Side-chain changes in a nanobody against a group II intron maturase domain

The target is a bacterial group II intron maturase-specific domain-containing protein.

Target sequence: MRTEKSRLRRSLLSLQELMRRIRHHTIGDQVGEINDFLRGHYAYYRVAGNLRCLVKVYRAVERYWRQMLRSRSWAGRRLTWDQYHQIKARTPLLKPKLRLPHAELQALAVL

Starting nanobody, numbered sequentially along the chain: EVQLLESGGGEVQPGGSLRLSCAASGFRIRYSMMSWYRQAPGKQREWVSTIYPIGDIEYAESVKGRFTISRDNAKNTLYLQMSSLRAEDTAVYYCAKITDSSDDDYEGLTYYWGQGTLVTVKP

Co-folded model of the target and the binder:
């Protein structure tokens, strides 16, 4: 059985490979691929009962995508945080939804 | 649109082998939580195996050592290699995608199913 740290590390390695593969795709195609990645990893960590990793994966995606956009060209190196947030507003990343699962609440309450 | 199409089922003698395939479209299996389930006549659908996005694999105890789940990301296809088949393995086998349901009113998991492929192990 993998530890939480090992699982997250492997997710982040997969994310790095994804970013390299889609670097020169259009923004719309990038977001489509990234959201597929997010949907799968959200499901994985939700089944594992590790809701903190949902947020960690999302934040890593935000950071890695911005770094990749800045690395594509000289013009990209001037990308401000405000411009990045405008890109995200137009083509949104899939955000994690956080609430305690009913099963987790039942386990705590001995339902 | 998510679509899953199973194939490779058929009749086989006990101890025989089959490889099932599940062609996926509308998403990338590389990043997906993918599973095989089976349903024998008159019984509830039963979990068989799962491959997780990070590559971890789990099997139901009844199939460990006999079945192998794998995927081919280039062909976007999930596989189940079955060996040492027994009469109790007779069932319709279903491919499933398990995904976060953030598009619905309720936070949880959504299952997408194929139509299934029949495996018959003769007595």
């Amino acid at each position: 059985m993998r530890t939480e740290k090992s699982r997250l590390r492997r997710s982040l390695l997969s994310l790095q490979e994804l970013m390299r593969r889609i670097r020169h795709h259009t923004i719309g195609d990038q977001v489509g691929e990234i959201n597929d990645f997010l949907r799968g990893h959200y499901a994985y960590y939700r089944v594992a009962g590790n809701l903190r990793c949902l947020v960690k994966v999302y934040r890593a995606v935000e950071r890695y995508w911005r770094q990749m956009l800045r690395s594509r060209s000289w013009a990209g190196r001037r990308l401000t945080w405000d411009q990045y947030h405008q890109i995200k507003a137009r083509t949104p990343l899939l955000k994690p939804k956080l609430r305690l699962p009913h099963a987790e609440l039942q386990a705590l309450a001995v339902l | 649109e998510v679509q899953l199409l199973e194939s490779g089922g058929g009749e086989v003698q006990p101890g025989g082998s089959l490889r099932l395939s599940c062609a996926a479209s509308g998403f990338r299996i590389r990043y997906s939580m993918m599973s095989w389930y089976r349903q024998a006549p008159g019984k509830q659908r039963e979990w068989v195996s799962t491959i997780y996005p990070i590559g971890d694999i789990e099997y139901a105890e009844s199939v460990k050592g006999r079945f192998t789940i794998s995927r081919d990301n280039a062909k976007n296809t999930l596989y189940l290699q079955m060996s040492s088949l027994r009469a109790e393995d007779t069932a319709v086998y279903y491919c499933a995608k398990i995904t976060d349901s953030s598009d619905d009113d309720y936070e949880g998991l959504t299952y997408y199913w194929g139509q299934g492929t029949l495996v018959t192990v003769k007595p």

All structures and effects described here are computed predictions, not measurements.

The first trial changes tyrosine 52 to tryptophan in the binder's CDR2 loop. The predicted outcome is a large loss of binding. Tyr52 rests against the target's Tyr44, and with tryptophan the binder cannot be placed reliably, perhaps because the larger ring does not fit. The starting design remains the parent, the best design so far.

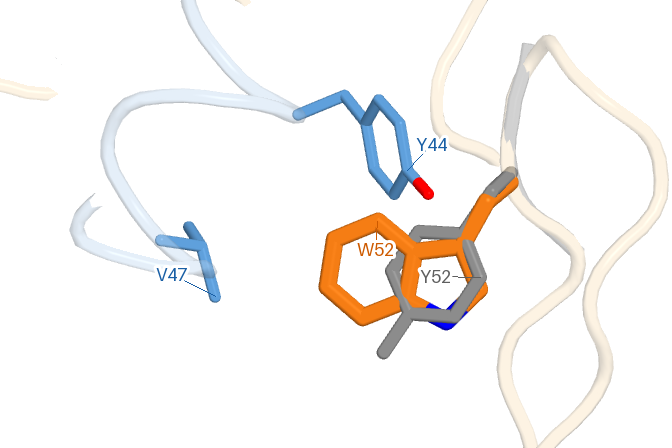
Tyrosine 52 to tryptophan beside target Tyr44 and Val47, with the old side chain gray, the new one orange and target residues blue. Here and below, any dashes link polar atoms that lie close in one sampled model; the text follows the consensus of the predictions, so the two can differ.

The second trial combines methionine 33 to phenylalanine in CDR1, proline 53 to leucine in CDR2 and aspartate 104 to threonine in CDR3. Together they make the modelled binder far less sticky, with no dependable placement. In the parent, Met33 lies against target Ala43 and Val47, and Pro53 against Gly40, His41 and Tyr44, while Asp104 only grazes the target. Crowding along that helix is plausible, but no single change can be blamed.

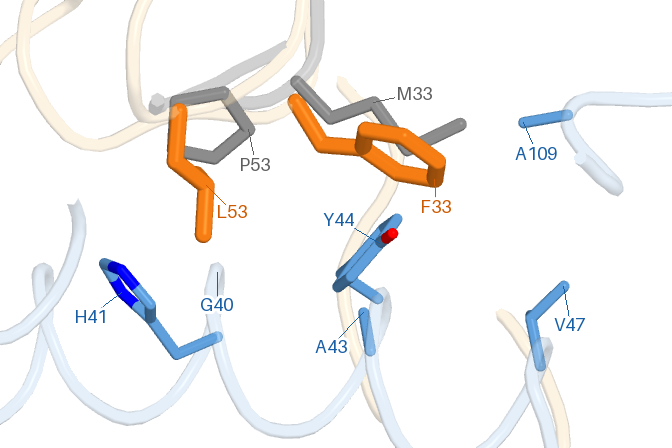
Proline 53 to leucine and methionine 33 to phenylalanine, near target Gly40, His41, Ala43, Tyr44 and Val47.

Next come aspartate 100 to tyrosine, glutamate 107 to tryptophan and leucine 109 to phenylalanine, all in CDR3. Binding is expected to be far looser than the parent's. The aromatic rings replace two acids that form salt bridges with target Arg46 and Arg99, and a leucine that touches target Ala43 and Val47. No convincing complex emerges, and either lost charge pairing or added bulk could be responsible.

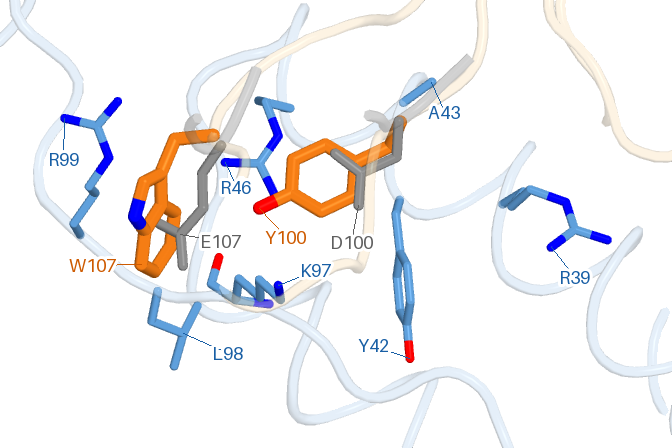
Aspartate 100 to tyrosine and glutamate 107 to tryptophan, laid onto the parent's pose near target Tyr42, Arg46 and Arg99.

With aspartate 56 to glutamine in CDR2, the binder is predicted to outperform the parent. It trades a salt bridge with target Arg2 for hydrogen bonds to Arg7 and Tyr44, partners that suit a longer, neutral amide. Contacts also shift elsewhere, including a new salt bridge from binder Asp104 to target Lys97, so the benefit may not be entirely local. This variant becomes the parent.

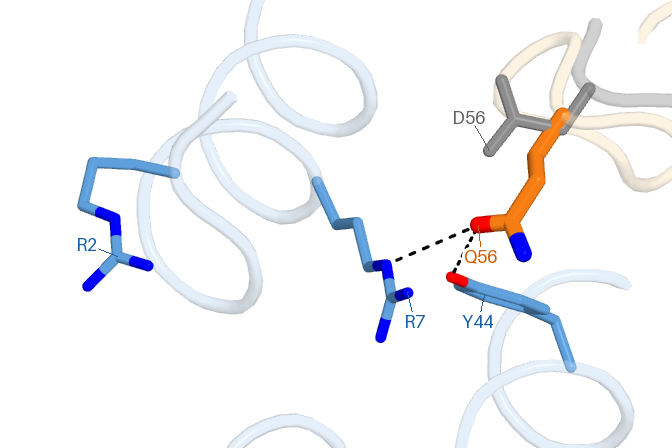
Aspartate 56 to glutamine among target Arg2, Arg7 and Tyr44.

The fifth trial changes arginine 28 to histidine in CDR1, glycine 55 to glutamate in CDR2 and aspartate 104 to arginine. The set seems unfavorable to predicted binding. His28 removes a positive charge near target Arg21 and hydrogen bonds to Glu33, while Glu55 stays at the fringe. Arg104, however, loses the aspartate's links to target Lys97 and Arg99. The binder also shifts, and its Met33 leaves target Ala43 and Val47. Charge reversal beside basic residues is one possible cause.

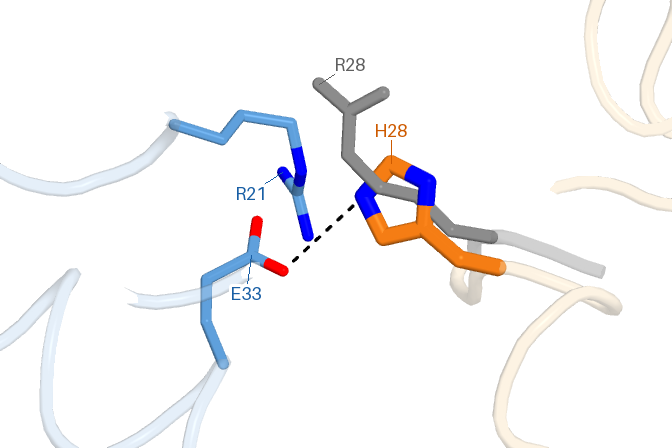
Arginine 28 to histidine beside target Arg21 and Glu33.

For glutamate 107 to alanine alone, the computed outcome is essentially no change. In this parent, Glu107 forms a salt bridge with target Arg46 and a hydrogen bond to the backbone of Arg99, whereas alanine only brushes them. A new backbone hydrogen bond between binder Ser101 and target Lys97 may partly compensate. The parent stays as it is.

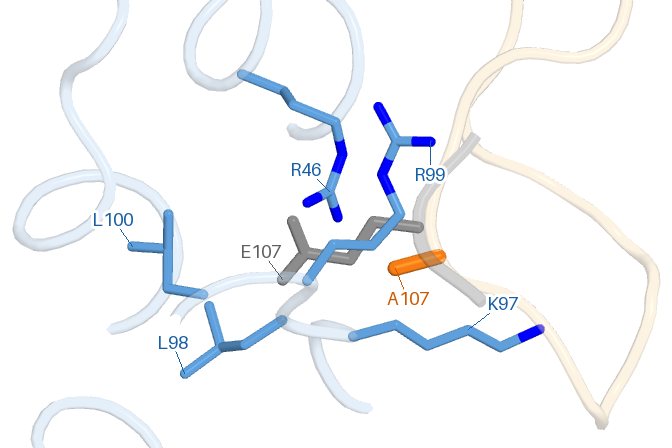
Glutamate 107 to alanine near target Arg46, Lys97, Leu98 and Arg99.

Changing methionine 33 to valine renders the binder less sticky in the prediction. Valine still touches target Ala43 and picks up Tyr44, but no longer reaches Val47. The binder's Pro53 and Ile54 also lose some packing. A long, flexible side chain seems to fit this hydrophobic patch better than a short, branched one.

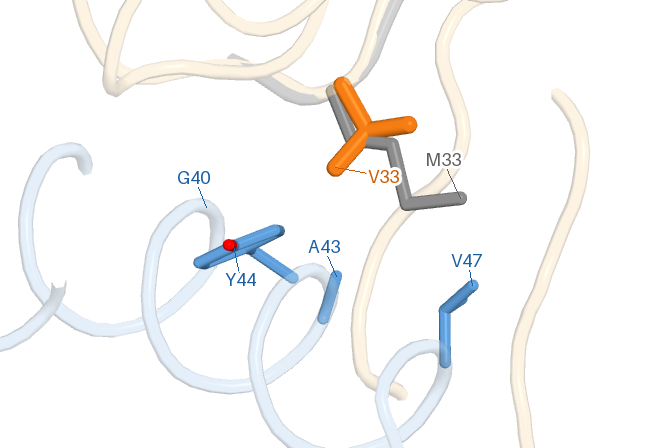
Methionine 33 to valine near target Gly40, Ala43, Tyr44 and Val47.

The eighth trial, tyrosine 106 to aspartate in CDR3, leaves expected binding on par with the parent's. The tyrosine hardly meets target Arg99, so there is little to lose. Asp106 adds a backbone hydrogen bond with target Lys97, but binder Asp104 loses its salt bridge to that lysine. Gains and losses may cancel, and the change is not kept.

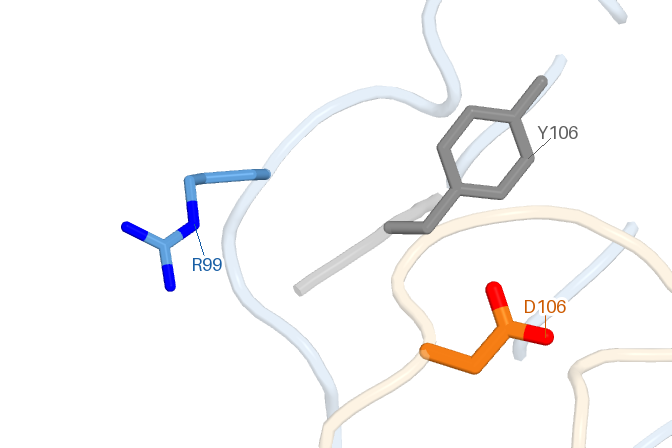
Tyrosine 106 to aspartate beside target Arg99.

With serine 102 to tyrosine in CDR3, the binder is predicted to underperform the parent by a wide margin. Serine hydrogen bonds to target Arg46. Tyrosine instead lies against target Leu94, Lys95 and Lys97 and bonds to the backbone of Lys95, while binder Asp100 and Asp104 give up contacts with target Ala43 and Arg99. The ring may unsettle the loop, though the contacts do not fully explain so large a drop.

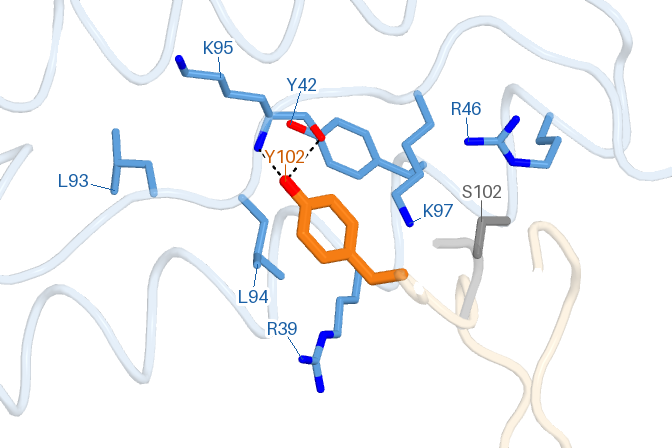
Serine 102 to tyrosine among target Arg46, Leu94, Lys95 and Lys97.

The tenth trial joins arginine 30 to tyrosine and tyrosine 31 to lysine, both in CDR1, with tyrosine 106 to aspartate. This appears highly unfavorable to modelled binding, and the binder's position becomes uncertain. In the parent, Arg30 pairs with target Glu17, while Tyr31 sits against target Leu18 and Phe37 and hydrogen bonds to Arg21. Since Asp106 alone is neutral, suspicion falls on the CDR1 pair, which removes a salt bridge and would put a positive charge near Arg21.

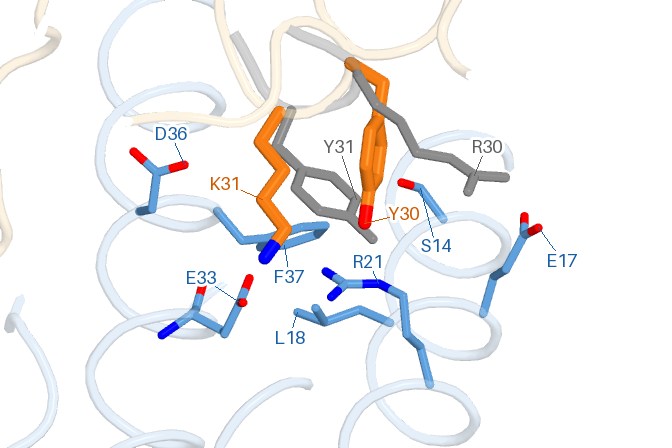
Tyrosine 31 to lysine and arginine 30 to tyrosine, laid onto the parent's pose near target Glu17, Leu18, Arg21 and Phe37.

The predicted result of isoleucine 54 to glutamate in CDR2 is a large loss. Isoleucine nestles among target Arg7, Arg10, Ser11 and Tyr44, and the glutamate variant finds no reliable fit. Nearby arginines might seem to invite an acid, but their long carbon stems also offer a nonpolar surface, which probably matters more here.

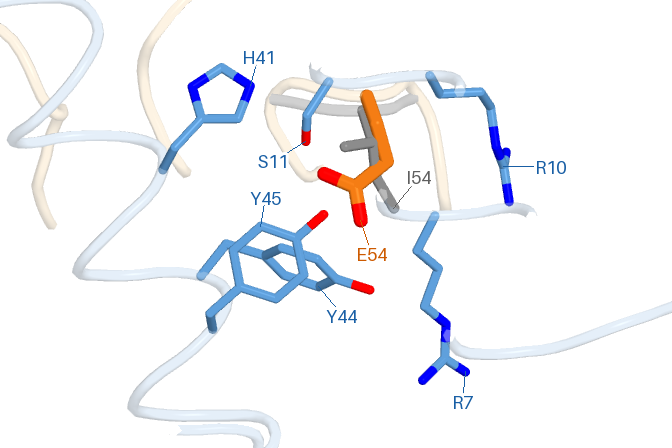
Isoleucine 54 to glutamate, laid onto the parent's pose among target Arg7, Arg10, Ser11 and Tyr44.

Changing aspartate 100 to glutamine makes the modelled binder much less sticky. Asp100 forms a salt bridge with target Arg46, fits against Tyr42 and Ala43, and shares a backbone-to-backbone hydrogen bond with Arg39. Glutamine, longer and uncharged, only skims these residues. New contacts elsewhere in CDR3 apparently cannot make up the difference.

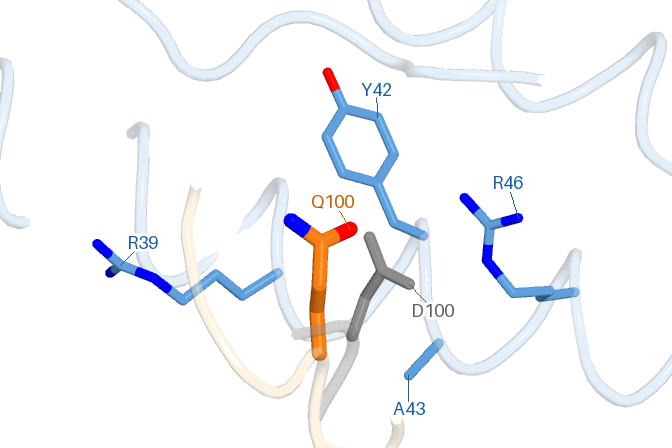
Aspartate 100 to glutamine beside target Arg39, Tyr42, Ala43 and Arg46.

The thirteenth trial combines glutamine 56 back to aspartate, aspartate 104 to proline and glutamate 107 to alanine. Binding is expected to be tighter than the parent's. Asp56 regains its salt bridge with target Arg2. Pro104 and Ala107 surrender salt bridges, but Ala107 settles against target Lys97 and Arg99, and binder Ser101 and Asp103 gain backbone hydrogen bonds with that lysine. Proline may steady a useful loop shape, although it is never tested alone. All three changes are carried forward.

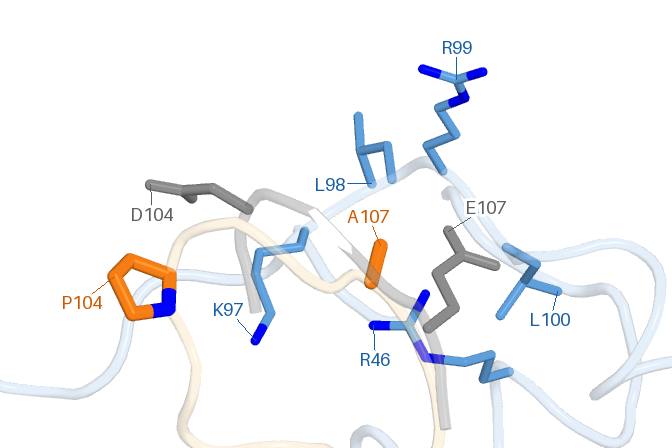
Glutamate 107 to alanine and aspartate 104 to proline near target Arg46, Lys97 and Arg99.

With aspartate 100 to glycine, the binder is predicted to fall far short of the new parent and cannot be positioned with confidence. Glycine could in principle keep the backbone bond to target Arg39, but it has no side chain to pair with Arg46 or lean on Tyr42. It may also make the loop too flexible.

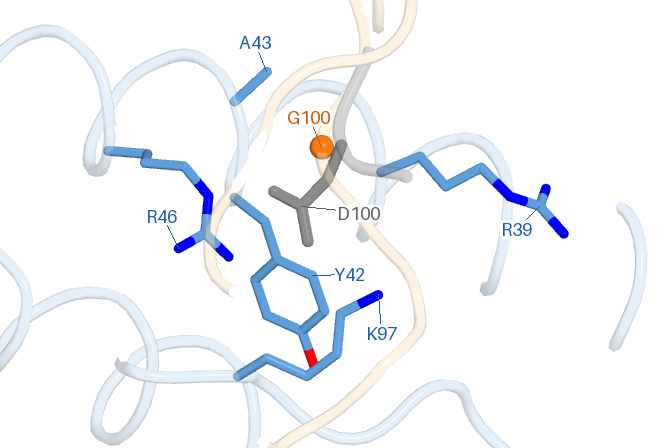
Aspartate 100 to glycine, laid onto the parent's pose near target Arg39, Tyr42 and Arg46.

Placed in the parent's CDR2, glutamate 58 to arginine seems favorable to predicted binding. Glutamate scarcely reaches the end of the target chain. Arginine hydrogen bonds to the backbone of target Ala109 and Val110 and lies along Val110 and Leu111. Its length and hydrogen bond donors probably suit the exposed carbonyls at the end of that helix. The change is kept.

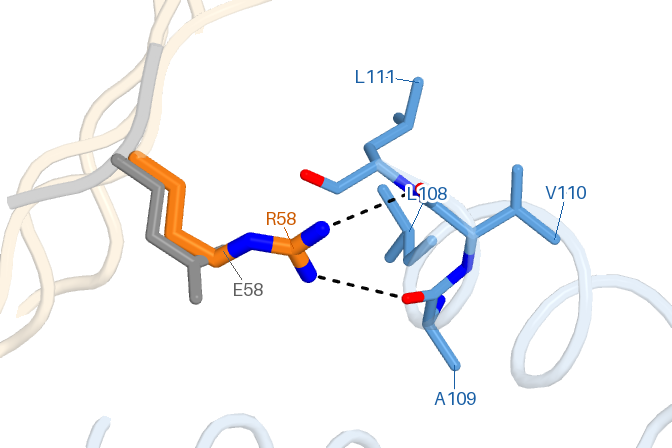
Glutamate 58 to arginine beside target Ala109, Val110 and Leu111.

For aspartate 100 to phenylalanine, the computed outcome is a large loss of binding, with no trustworthy bound arrangement. The ring cannot replace the salt bridge to target Arg46 and may be too large for the space beside Arg39, Tyr42 and Ala43. Aspartate stays.

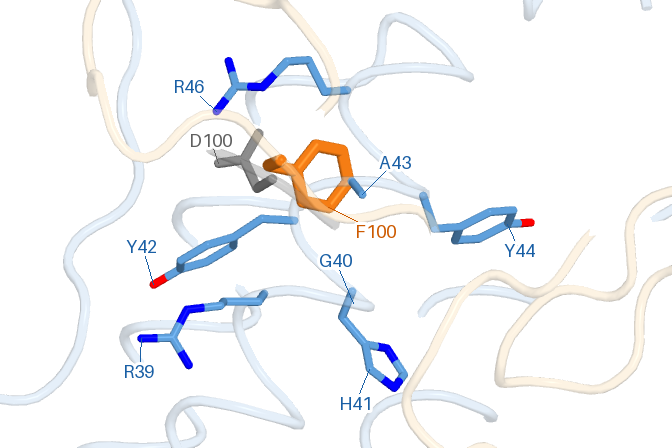
Aspartate 100 to phenylalanine, laid onto the parent's pose near target Arg39, Tyr42, Ala43 and Arg46.

The best design comes from the fifteenth trial and differs from the start by glutamate 58 to arginine, aspartate 104 to proline and glutamate 107 to alanine. It is predicted to bind far better than the start, with moderate confidence in the modelled interface.

Final sequence: EVQLLESGGGEVQPGGSLRLSCAASGFRIRYSMMSWYRQAPGKQREWVSTIYPIGDIRYAESVKGRFTISRDNAKNTLYLQMSSLRAEDTAVYYCAKITDSSDPDYAGLTYYWGQGTLVTVKP

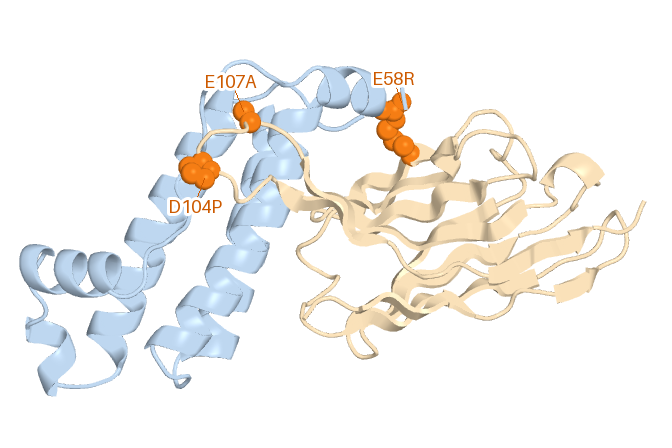
The final complex, with the target pale blue, the binder pale orange and side chains that differ from the start as orange spheres.

Against this target, the predictions most clearly favor a short acid at binder position 100, facing target Arg46. They also favor nonpolar isoleucine at 54, flexible methionine at 33 and tyrosine over tryptophan at 52, all gathered around target Tyr44. Binder Arg30, Tyr31, Pro53 and Leu109 look worth keeping, though they are changed only in combinations.

At the edges, the predictions favor an arginine at 58 that reaches the target's chain end, and Pro104 with Ala107 in the company of Asp56. Position 56 can take an acid or an amide depending on context, and 106 tolerates aspartate. The changes to avoid are replacing Asp100, putting an acid at 54, shortening 33 to valine and adding aromatic bulk at 52 or 102. Although the site is rich in arginines, the predictions reward an acidic side chain only where it fits.